User: The target is 2-amino-4-hydroxy-6-hydroxymethyldihydropteridine pyrophosphokinase.

Target sequence: MTELAGGYLLGLGSNINPQHNFAAIVRQLLRHFDALHLSRVLHIPPVGMNSHRDFLNAVAFLETDMEEAALKAICNKIEVELGRDREDPNSKLKDRPADIDILAHFSSPDDWQRSASSLTDEYFLYPLINELRAFLTDAATTPIMQKGTLVSTDGLTFGETAATIHRD

Starting binder: SRAVEEFLEKFEEANQEAVDELERKLEDGEEITEEDVKRMLKQMKFDYQMALEFIAQNNDNDEEATELAREIHQEFLEAFEEAVRRYR

This is the structural model for those sequences.
């Protein structure tokens, strides 16, 4: 069994042209990393009454020894390049072409045993975190009944199931 | 398990927030469109589906947690639909 290197658990999202922009997130991350481990992509209704746009969301794991501050800088740069307005006082409530959140740094295999509630308050991600854990540790889990959303744009195809996506 | 209990607390809070938001807007005289109602019901249904999936994944999975999730969903769905009917 291949032992996982340390790395970071990420939350990925988009609700502006999400087919295009979610693929762009993945492509931009792969400019910096050899591979990205990704859960299925869920189609999620908007939260609250202030937005009417559905989201695409997934959880990802990046194997890297990069410092968190350096990774954060890369993630912020990708968000800026895809159009996030960080000067808008309502940016957290607004539509997001790209949303990349660092959920946790995992430095050992035992970190995969951390509860999902210790990793994020976004409880709709919990089944995706469990799916990704099972995929990466080759463990059995009850499959998610919610179907994954196919993302097939610009030479990338993913989202229906958990998968490892490689740089070209 | 504690993970399931914490999840169900968040699930219940989300349902309560949805009903409260609808009632607040209706009390303020805001126009609530049929599309707004459909969107909010879709959120509630999605949250319920994710609750059932999380319970199943944890394999503490028991009929009690599943029944509680169902009861929460039904309670707030009924409250939501009643609010819509009262103010239509």
């Amino acid at each position: 069994m291949t032992e996982l290197a340390g790395g970071y658990l990420l939350g990925l999202g988009s609700n502006i042209n999400p087919q295009h922009n979610f693929a762009a997130i993945v492509r931009q991350l792969l400019r910096h990393f050899d591979a990205l481990h990704l859960s299925r992509v869920l189609h999620i209704p908007p939260v609250g009454m202030n937005s009417h746009r559905d989201f695409l969301n997934a959880v990802a794991f990046l194997e890297t020894d990069m410092e968190e501050a350096a990774l954060k800088a890369i993630c912020n740069k990708i968000e800026v390049e895809l159009g996030r307005d960080r000067e808008d006082p309502n940016s957290k409530l607004k539509d997001r072409p790209a949303d990349i959140d660092i959920l946790a740094h995992f430095s050992s295999p035992d970190d995969w045993q951390r509860s999902a509630s210790s990793l994020t308050d976004e409880y709709f991600l919990y089944p995706l975190i469990n799916e990704l854990r099972a995929f990466l540790t080759d463990a059995a889990t009850t499959p998610i009944m919610q179907k994954g959303t196919l993302v097939s744009t610009d030479g990338l195809t993913f989202g229906e199931t958990a998968a490892t996506i490689h740089r070209d | 398990s504690r993970a399931v209990e914490e999840f169900l607390e968040k699930f219940e809070e989300a349902n309560q927030e949805a009903v409260d938001e609808l009632e607040r807007k209706l009390e303020d005289g805001e126009e609530i469109t049929e599309e707004d109602v459909k969107r909010m019901l879709k959120q509630m249904k999605f949250d319920y589906q994710m609750a059932l999936e999380f319970i199943a994944q944890n394999n503490d999975n028991d009929e009690e947690a599943t029944e509680l999730a169902r009861e929460i969903h039904q309670e707030f769905l009924e409250a939501f639909e009643e609010a819509v009917r009262r103010y239509r």

Advisor: Every structure and every effect on binding here is a computer prediction, not a measurement.

User: Is complex formation favoured or disfavoured by F7I/F46N/E53W?

Advisor: Disfavoured, by prediction. In the template, our best design so far, F7 on the binder's first helix rests against target Y123 and Y126. On the second helix, F46 covers target I44, P45 and Q146, while E53 hydrogen-bonds to the backbone of target M145 and Q146. The mutant gives up two rings and a carboxylate and cannot be placed reliably, so no single edit can be blamed.

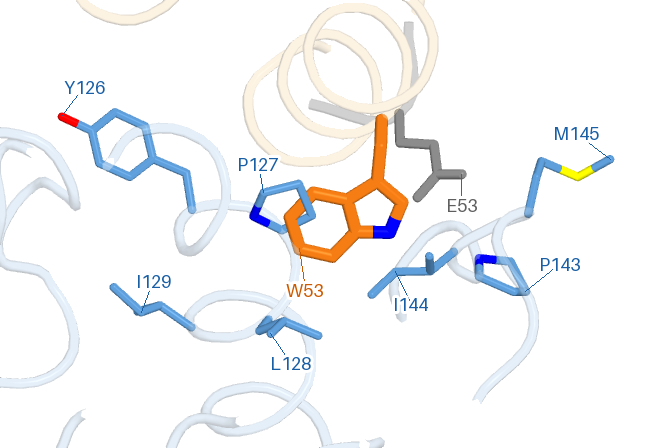
E53W laid onto the template's pose near target P127, I144 and M145, with the old side chain gray, the new one orange and target residues blue. Here and below, any dashes link polar atoms that lie close in one sampled model; the description keeps to bonds found in a majority of the models.

User: How does binding shift, if at all, with K25T?

Advisor: It isn't predicted to shift appreciably. Threonine touches target M49 as lysine does, suggesting that this first-helix contact needs no positive charge. The template stays.

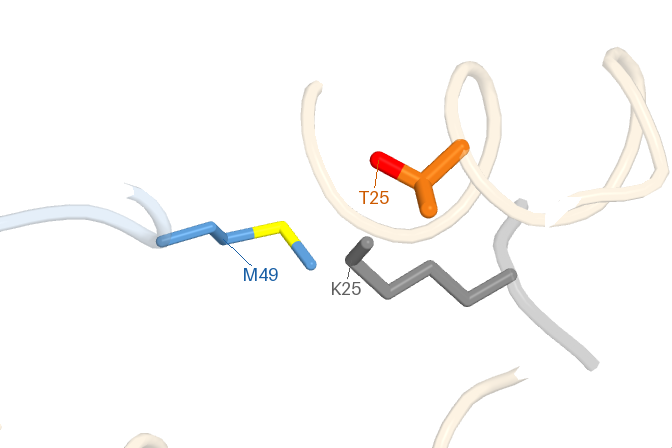
K25T beside target M49.

User: Would F46I/Q57I be a step backward?

Advisor: Yes, predicted binding worsens, and the pose becomes uncertain. Binder Q57, on the second helix, hydrogen-bonds to target N130 and the backbone of P127, which an isoleucine side chain cannot do. Position 46 also loses its ring, and either change could be responsible.

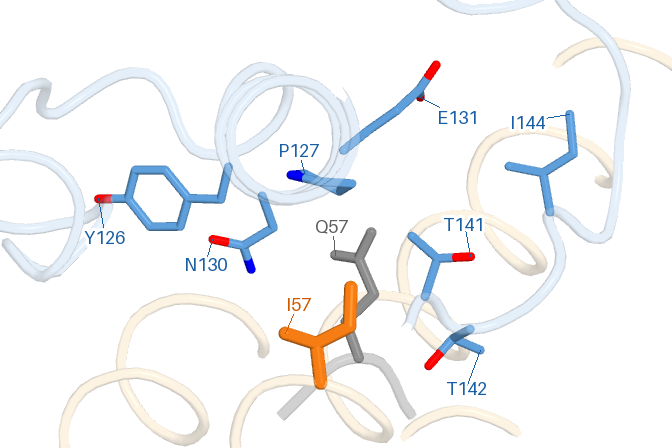
Q57I near target P127, N130 and T142.

User: Does F7H/F46P favour or disfavour the complex?

Advisor: The prediction disfavours it and finds no dependable pose. Histidine puts a smaller, more polar ring where F7 meets the target's tyrosines. Proline removes the ring lying on target I44 and P45 and may also distort the binder's second helix.

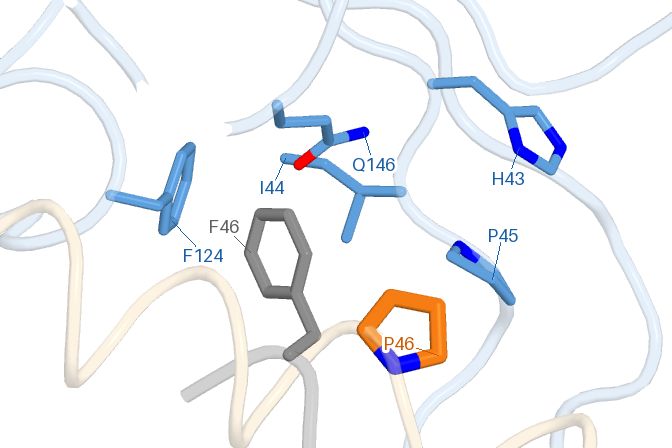
F46P near target I44, P45 and Q146.

User: Which way does F54Y move binding?

Advisor: Predicted binding barely moves. F54, on the binder's second helix, lies against target Y126 and P127, and tyrosine keeps only the Y126 contact. The added hydroxyl seems tolerated but unrewarded, so the template stands.

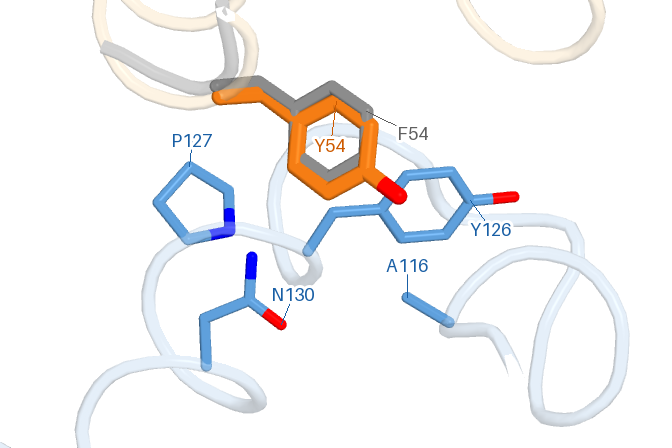
F54Y beside target Y126 and P127.

User: Is K10R/F46L a step back?

Advisor: Yes, binding is expected to weaken. K10, on the binder's first helix, forms a salt bridge with target D121 and leans on Y123. Arginine keeps the charge and leucine keeps position 46 hydrophobic, yet the mutant has no trustworthy pose. Every mutant lacking F46 so far fares worse, which hints that the ring matters, though each carries other edits.

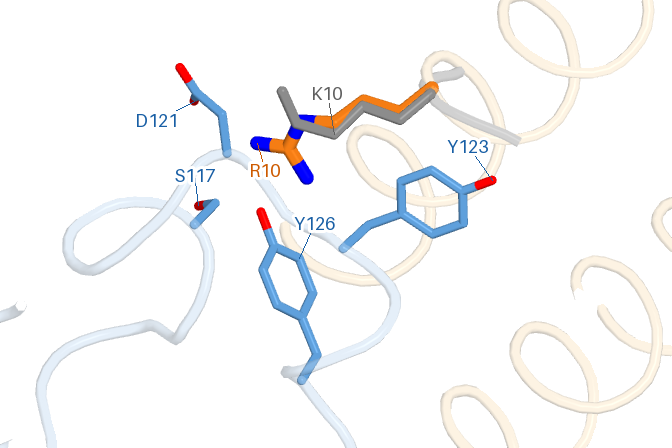
K10R laid onto the template's pose near target D121 and Y123.

User: Is complex formation helped or hindered by K10M/Q43S?

Advisor: Hindered, as modelled, with the binder's placement left in doubt. Methionine cannot form the salt bridge to target D121, and serine may be too short to reach target P45 as Q43 does from the second helix. The two effects cannot be separated.

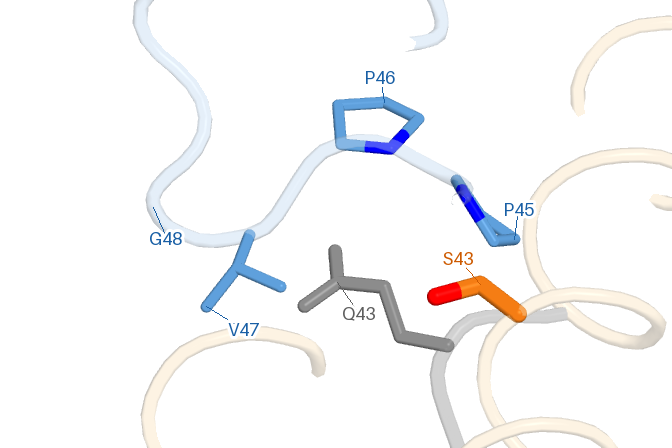
Q43S near target P45, P46 and V47.

User: Does binding shift with A56S?

Advisor: Not noticeably, in the prediction. A56, late in the binder's second helix, touches target T142, and the serine mutant makes a hydrogen bond there involving backbone. Binder K10 also gains target Y126, while Q43 leaves target P45. With no net benefit, the edit is not kept.

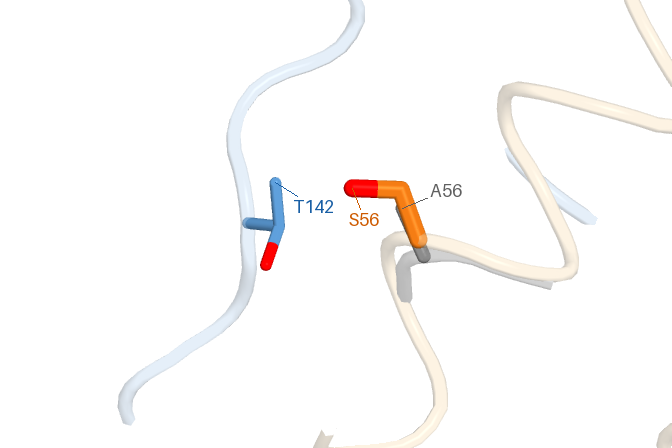
A56S beside target T142.

User: Would K25R set the binder back?

Advisor: No, it is predicted to be more like standing still. Arginine lies against target M49 just as lysine and threonine do, so this contact appears undemanding. The template is unchanged.

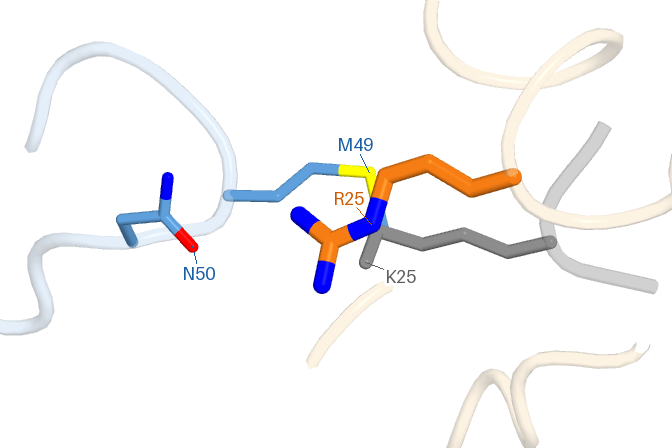
K25R near target M49 and N50.

User: Is the complex favoured or disfavoured by F7M/Q43Y/M50Y?

Advisor: Disfavoured, the prediction says, and no clear pose emerges. Binder M50, midway along the second helix, nestles among target L42, F124 and P127, where a rigid tyrosine may fit poorly. But the mutant also adds bulk near target P45 and takes away the ring at 7, so the cause stays open.

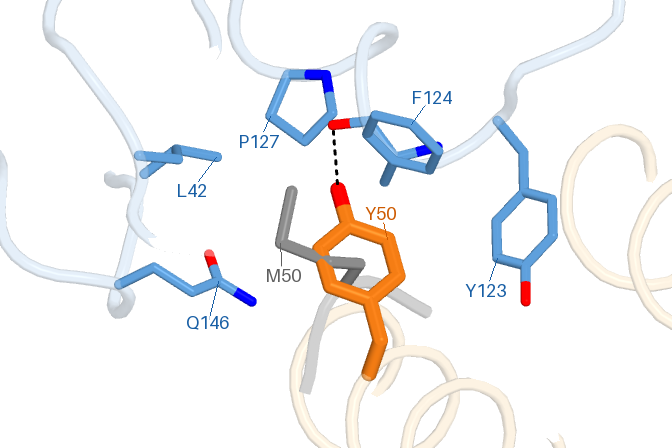
M50Y near target L42, F124 and P127.

User: How does binding respond to E21F/K25G/M50S?

Advisor: It is predicted to shift downward. Phenylalanine cannot replace the hydrogen bond from E21, on the binder's first helix, to the backbone of target M49. Glycine may loosen that helix, and serine offers little to the hydrophobic patch around target F124. Without a reliable pose, all three remain suspects.

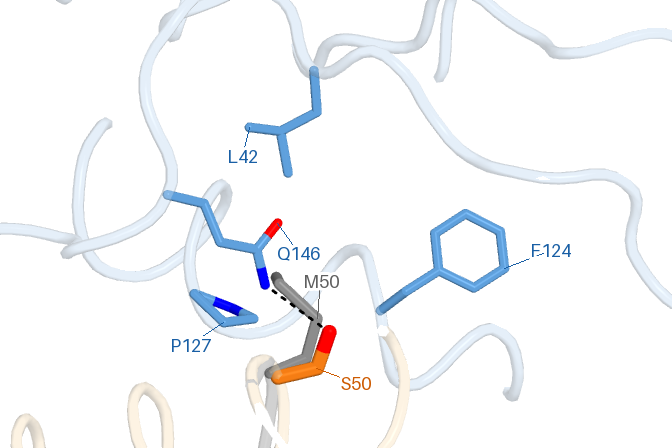
M50S near target L42, F124 and P127.

User: Would A3H/A56Q be a step backward?

Advisor: No, a predicted step forward, and this mutant becomes the template. Near the binder's N-terminus, histidine reaches target S115, where alanine has no steady contact. Glutamine keeps the contact with target T142. Elsewhere, binder E53 gains a salt bridge with target R40 and binder L52 meets target M145, while the K10 salt bridge to target D121 and some other contacts go. The longer side chains may settle the binder a little differently, but neither earns the credit alone.

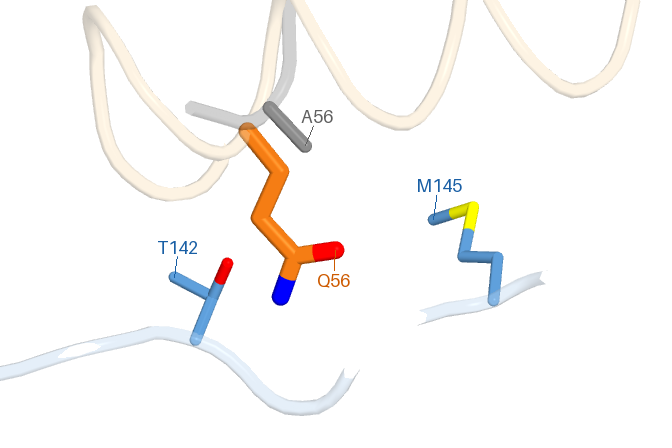
A56Q near target T142 and M145.

User: Is complex formation favoured by R39E/F54L?

Advisor: It is strongly disfavoured in the prediction. R39, on the binder's second helix, rests on target P46, and glutamate shortens it and reverses its charge. Leucine removes the flat ring lying against target Y126 and P127. The pose is too uncertain to show which matters more.

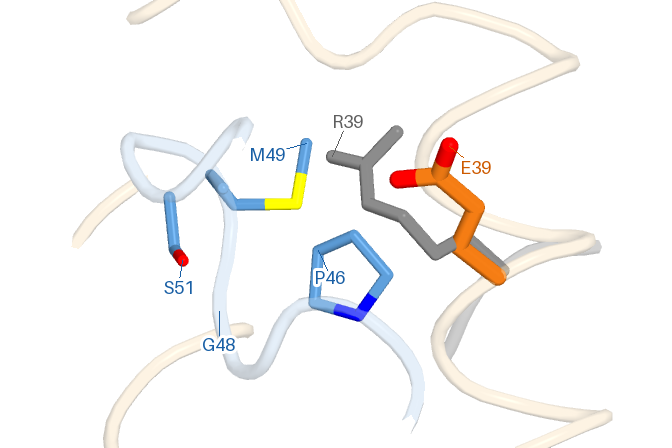
R39E laid onto the template's pose near target P46, M49 and S51.

User: What shift, if any, comes with F7W/D36W/Q43L?

Advisor: A steep predicted drop, with no convincing pose. Tryptophans replace F7, beside the target's tyrosines, and D36, which touches target M49 from the second helix. Leucine replaces a glutamine that only grazes target I44 through V47. Crowding is plausible, but this mutant cannot tell us where.

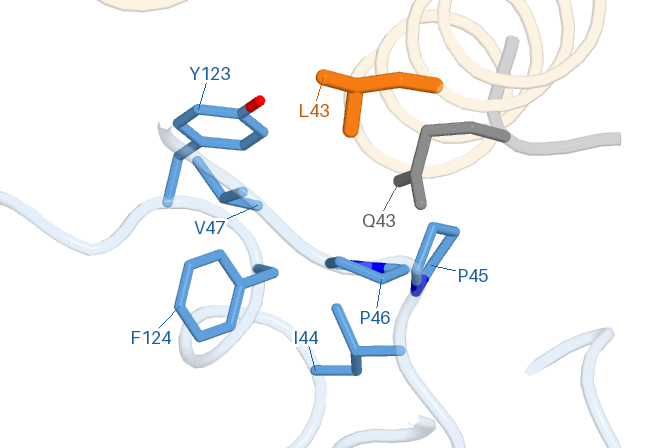
Q43L near target P45, V47 and Y123.

User: Would F7W alone be a step backward?

Advisor: Yes, predicted binding worsens greatly, and the binder again lacks a settled position. The space by target Y123 and Y126 seems to suit phenylalanine's size and shape, so being aromatic is not enough. This edit could account for the previous drop, leaving D36W and Q43L unjudged.

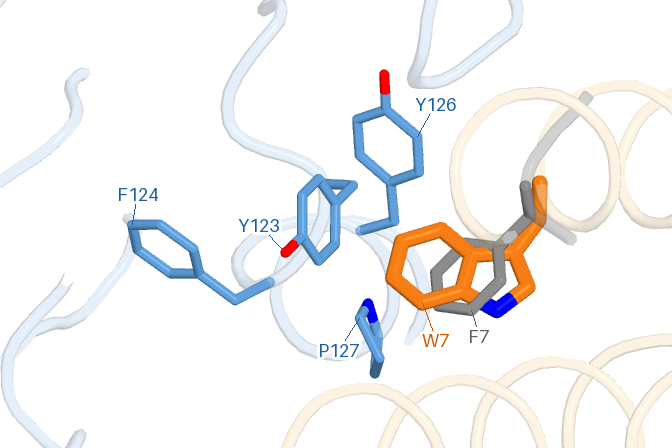
F7W near target Y123 and Y126.

User: Does M50I favour or disfavour complex formation?

Advisor: It is predicted to favour it, and becomes the template. Methionine here touches target L42 and P127, whereas isoleucine meets Y123, F124 and P127. A compact, branched hydrophobic group may fit this patch better, consistent with the poorer mutants carrying tyrosine or serine. Binder R39 also gains a hydrogen bond to target H52, while F46 loses target Q146 and E53 loses target I144.

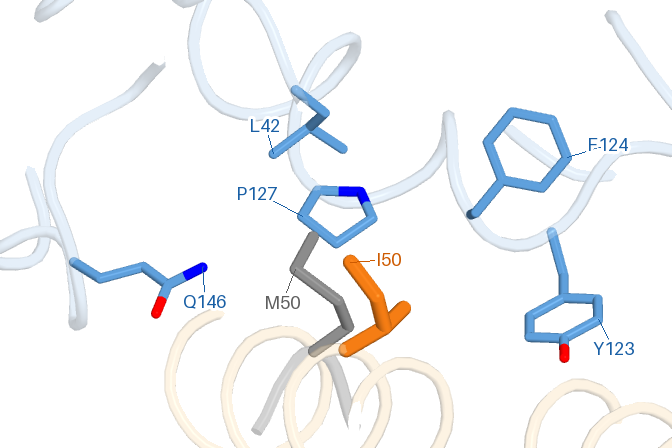
M50I near target Y123, F124 and P127.

User: How does binding shift with F11V/Q43R/Q49L?

Advisor: Sharply upward, by prediction, making this the template. Valine, on the binder's first helix, touches target Y123, where F11 has no steady contact. Arginine turns a glancing contact at 43 into a full one, lying along target P45, P46 and V47 and hydrogen-bonding to the P45 backbone and Y123. Its reach and hydrogen-bond donors may supply what serine, tyrosine and leucine do not. Leucine at 49, on the second helix, settles against target M145, which glutamine only brushes. Binder E21 also gains hydrogen bonds to target N50. The gain belongs to the three edits together.

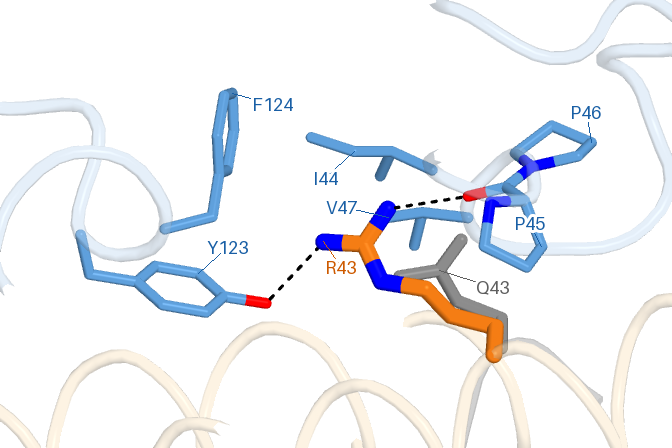
Q43R near target P45, P46, V47 and Y123.

User: Is K25F a step backward?

Advisor: No, predicted binding stands about still. Phenylalanine keeps the contact with target M49 but drops lysine's hydrogen bond to target N50. Binder K10 regains its salt bridge with target D121, and E21 stops resting against target M49. Position 25 again looks permissive, and the template stays.

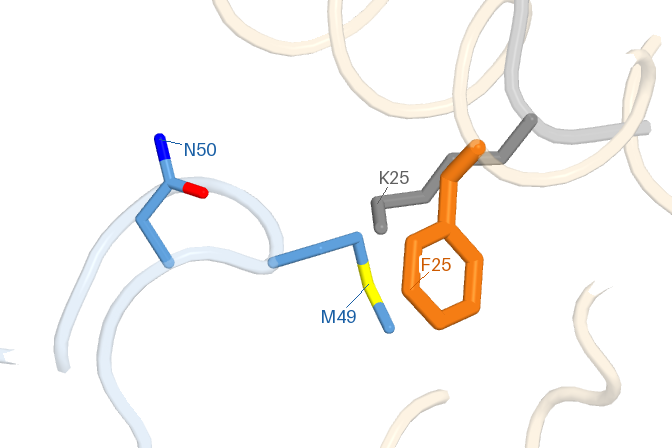
K25F near target M49 and N50.

User: Which design comes out best, and what does this target want?

Advisor: The best carries A3H/F11V/Q43R/Q49L/M50I/A56Q. It has a confidently modelled interface and is predicted to bind far better than the start.

Final binder: SRHVEEFLEKVEEANQEAVDELERKLEDGEEITEEDVKRMLKRMKFDYLIALEFIQQNNDNDEEATELAREIHQEFLEAFEEAVRRYR

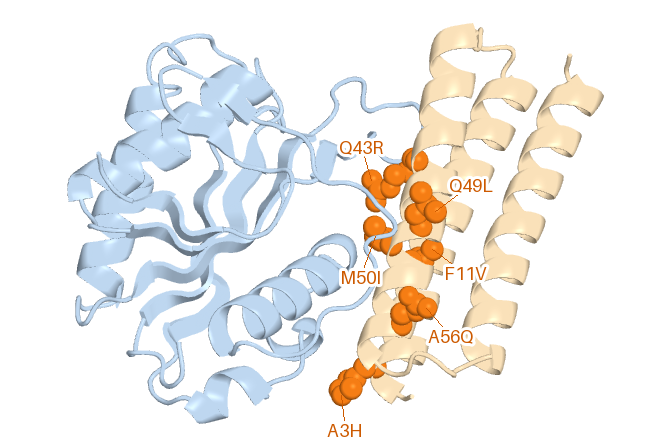
The whole final complex, with the target pale blue, the binder pale orange and side chains that differ from the start as orange spheres.

The predictions favour hydrophobic cover for target Y123, Y126 and P127, with phenylalanine at binder position 7, an aromatic ring at 54 and isoleucine at 50. Single edits support the choices at 7 and 50. They also favour keeping F46 over target I44 and P45, and adding V11, R43 and L49 together to meet target Y123, the P45 loop and M145. H3 and Q56 are likewise supported only as a pair.

Around that core, the favoured design uses polar side chains that can reach the target's backbone: E21 to M49 and N50, R43 to P45, E53 to M145 and Q146, and Q57 to P127. Binder position 25 accepts varied side chains, and K10's salt bridge appears dispensable.

The clearest thing the predictions disfavour is tryptophan at 7. On the weaker evidence of combined edits, they also argue against replacing F46, putting tyrosine or serine at 50, pairing R39E with F54L, and swapping E21, E53 or Q57 for hydrophobic residues.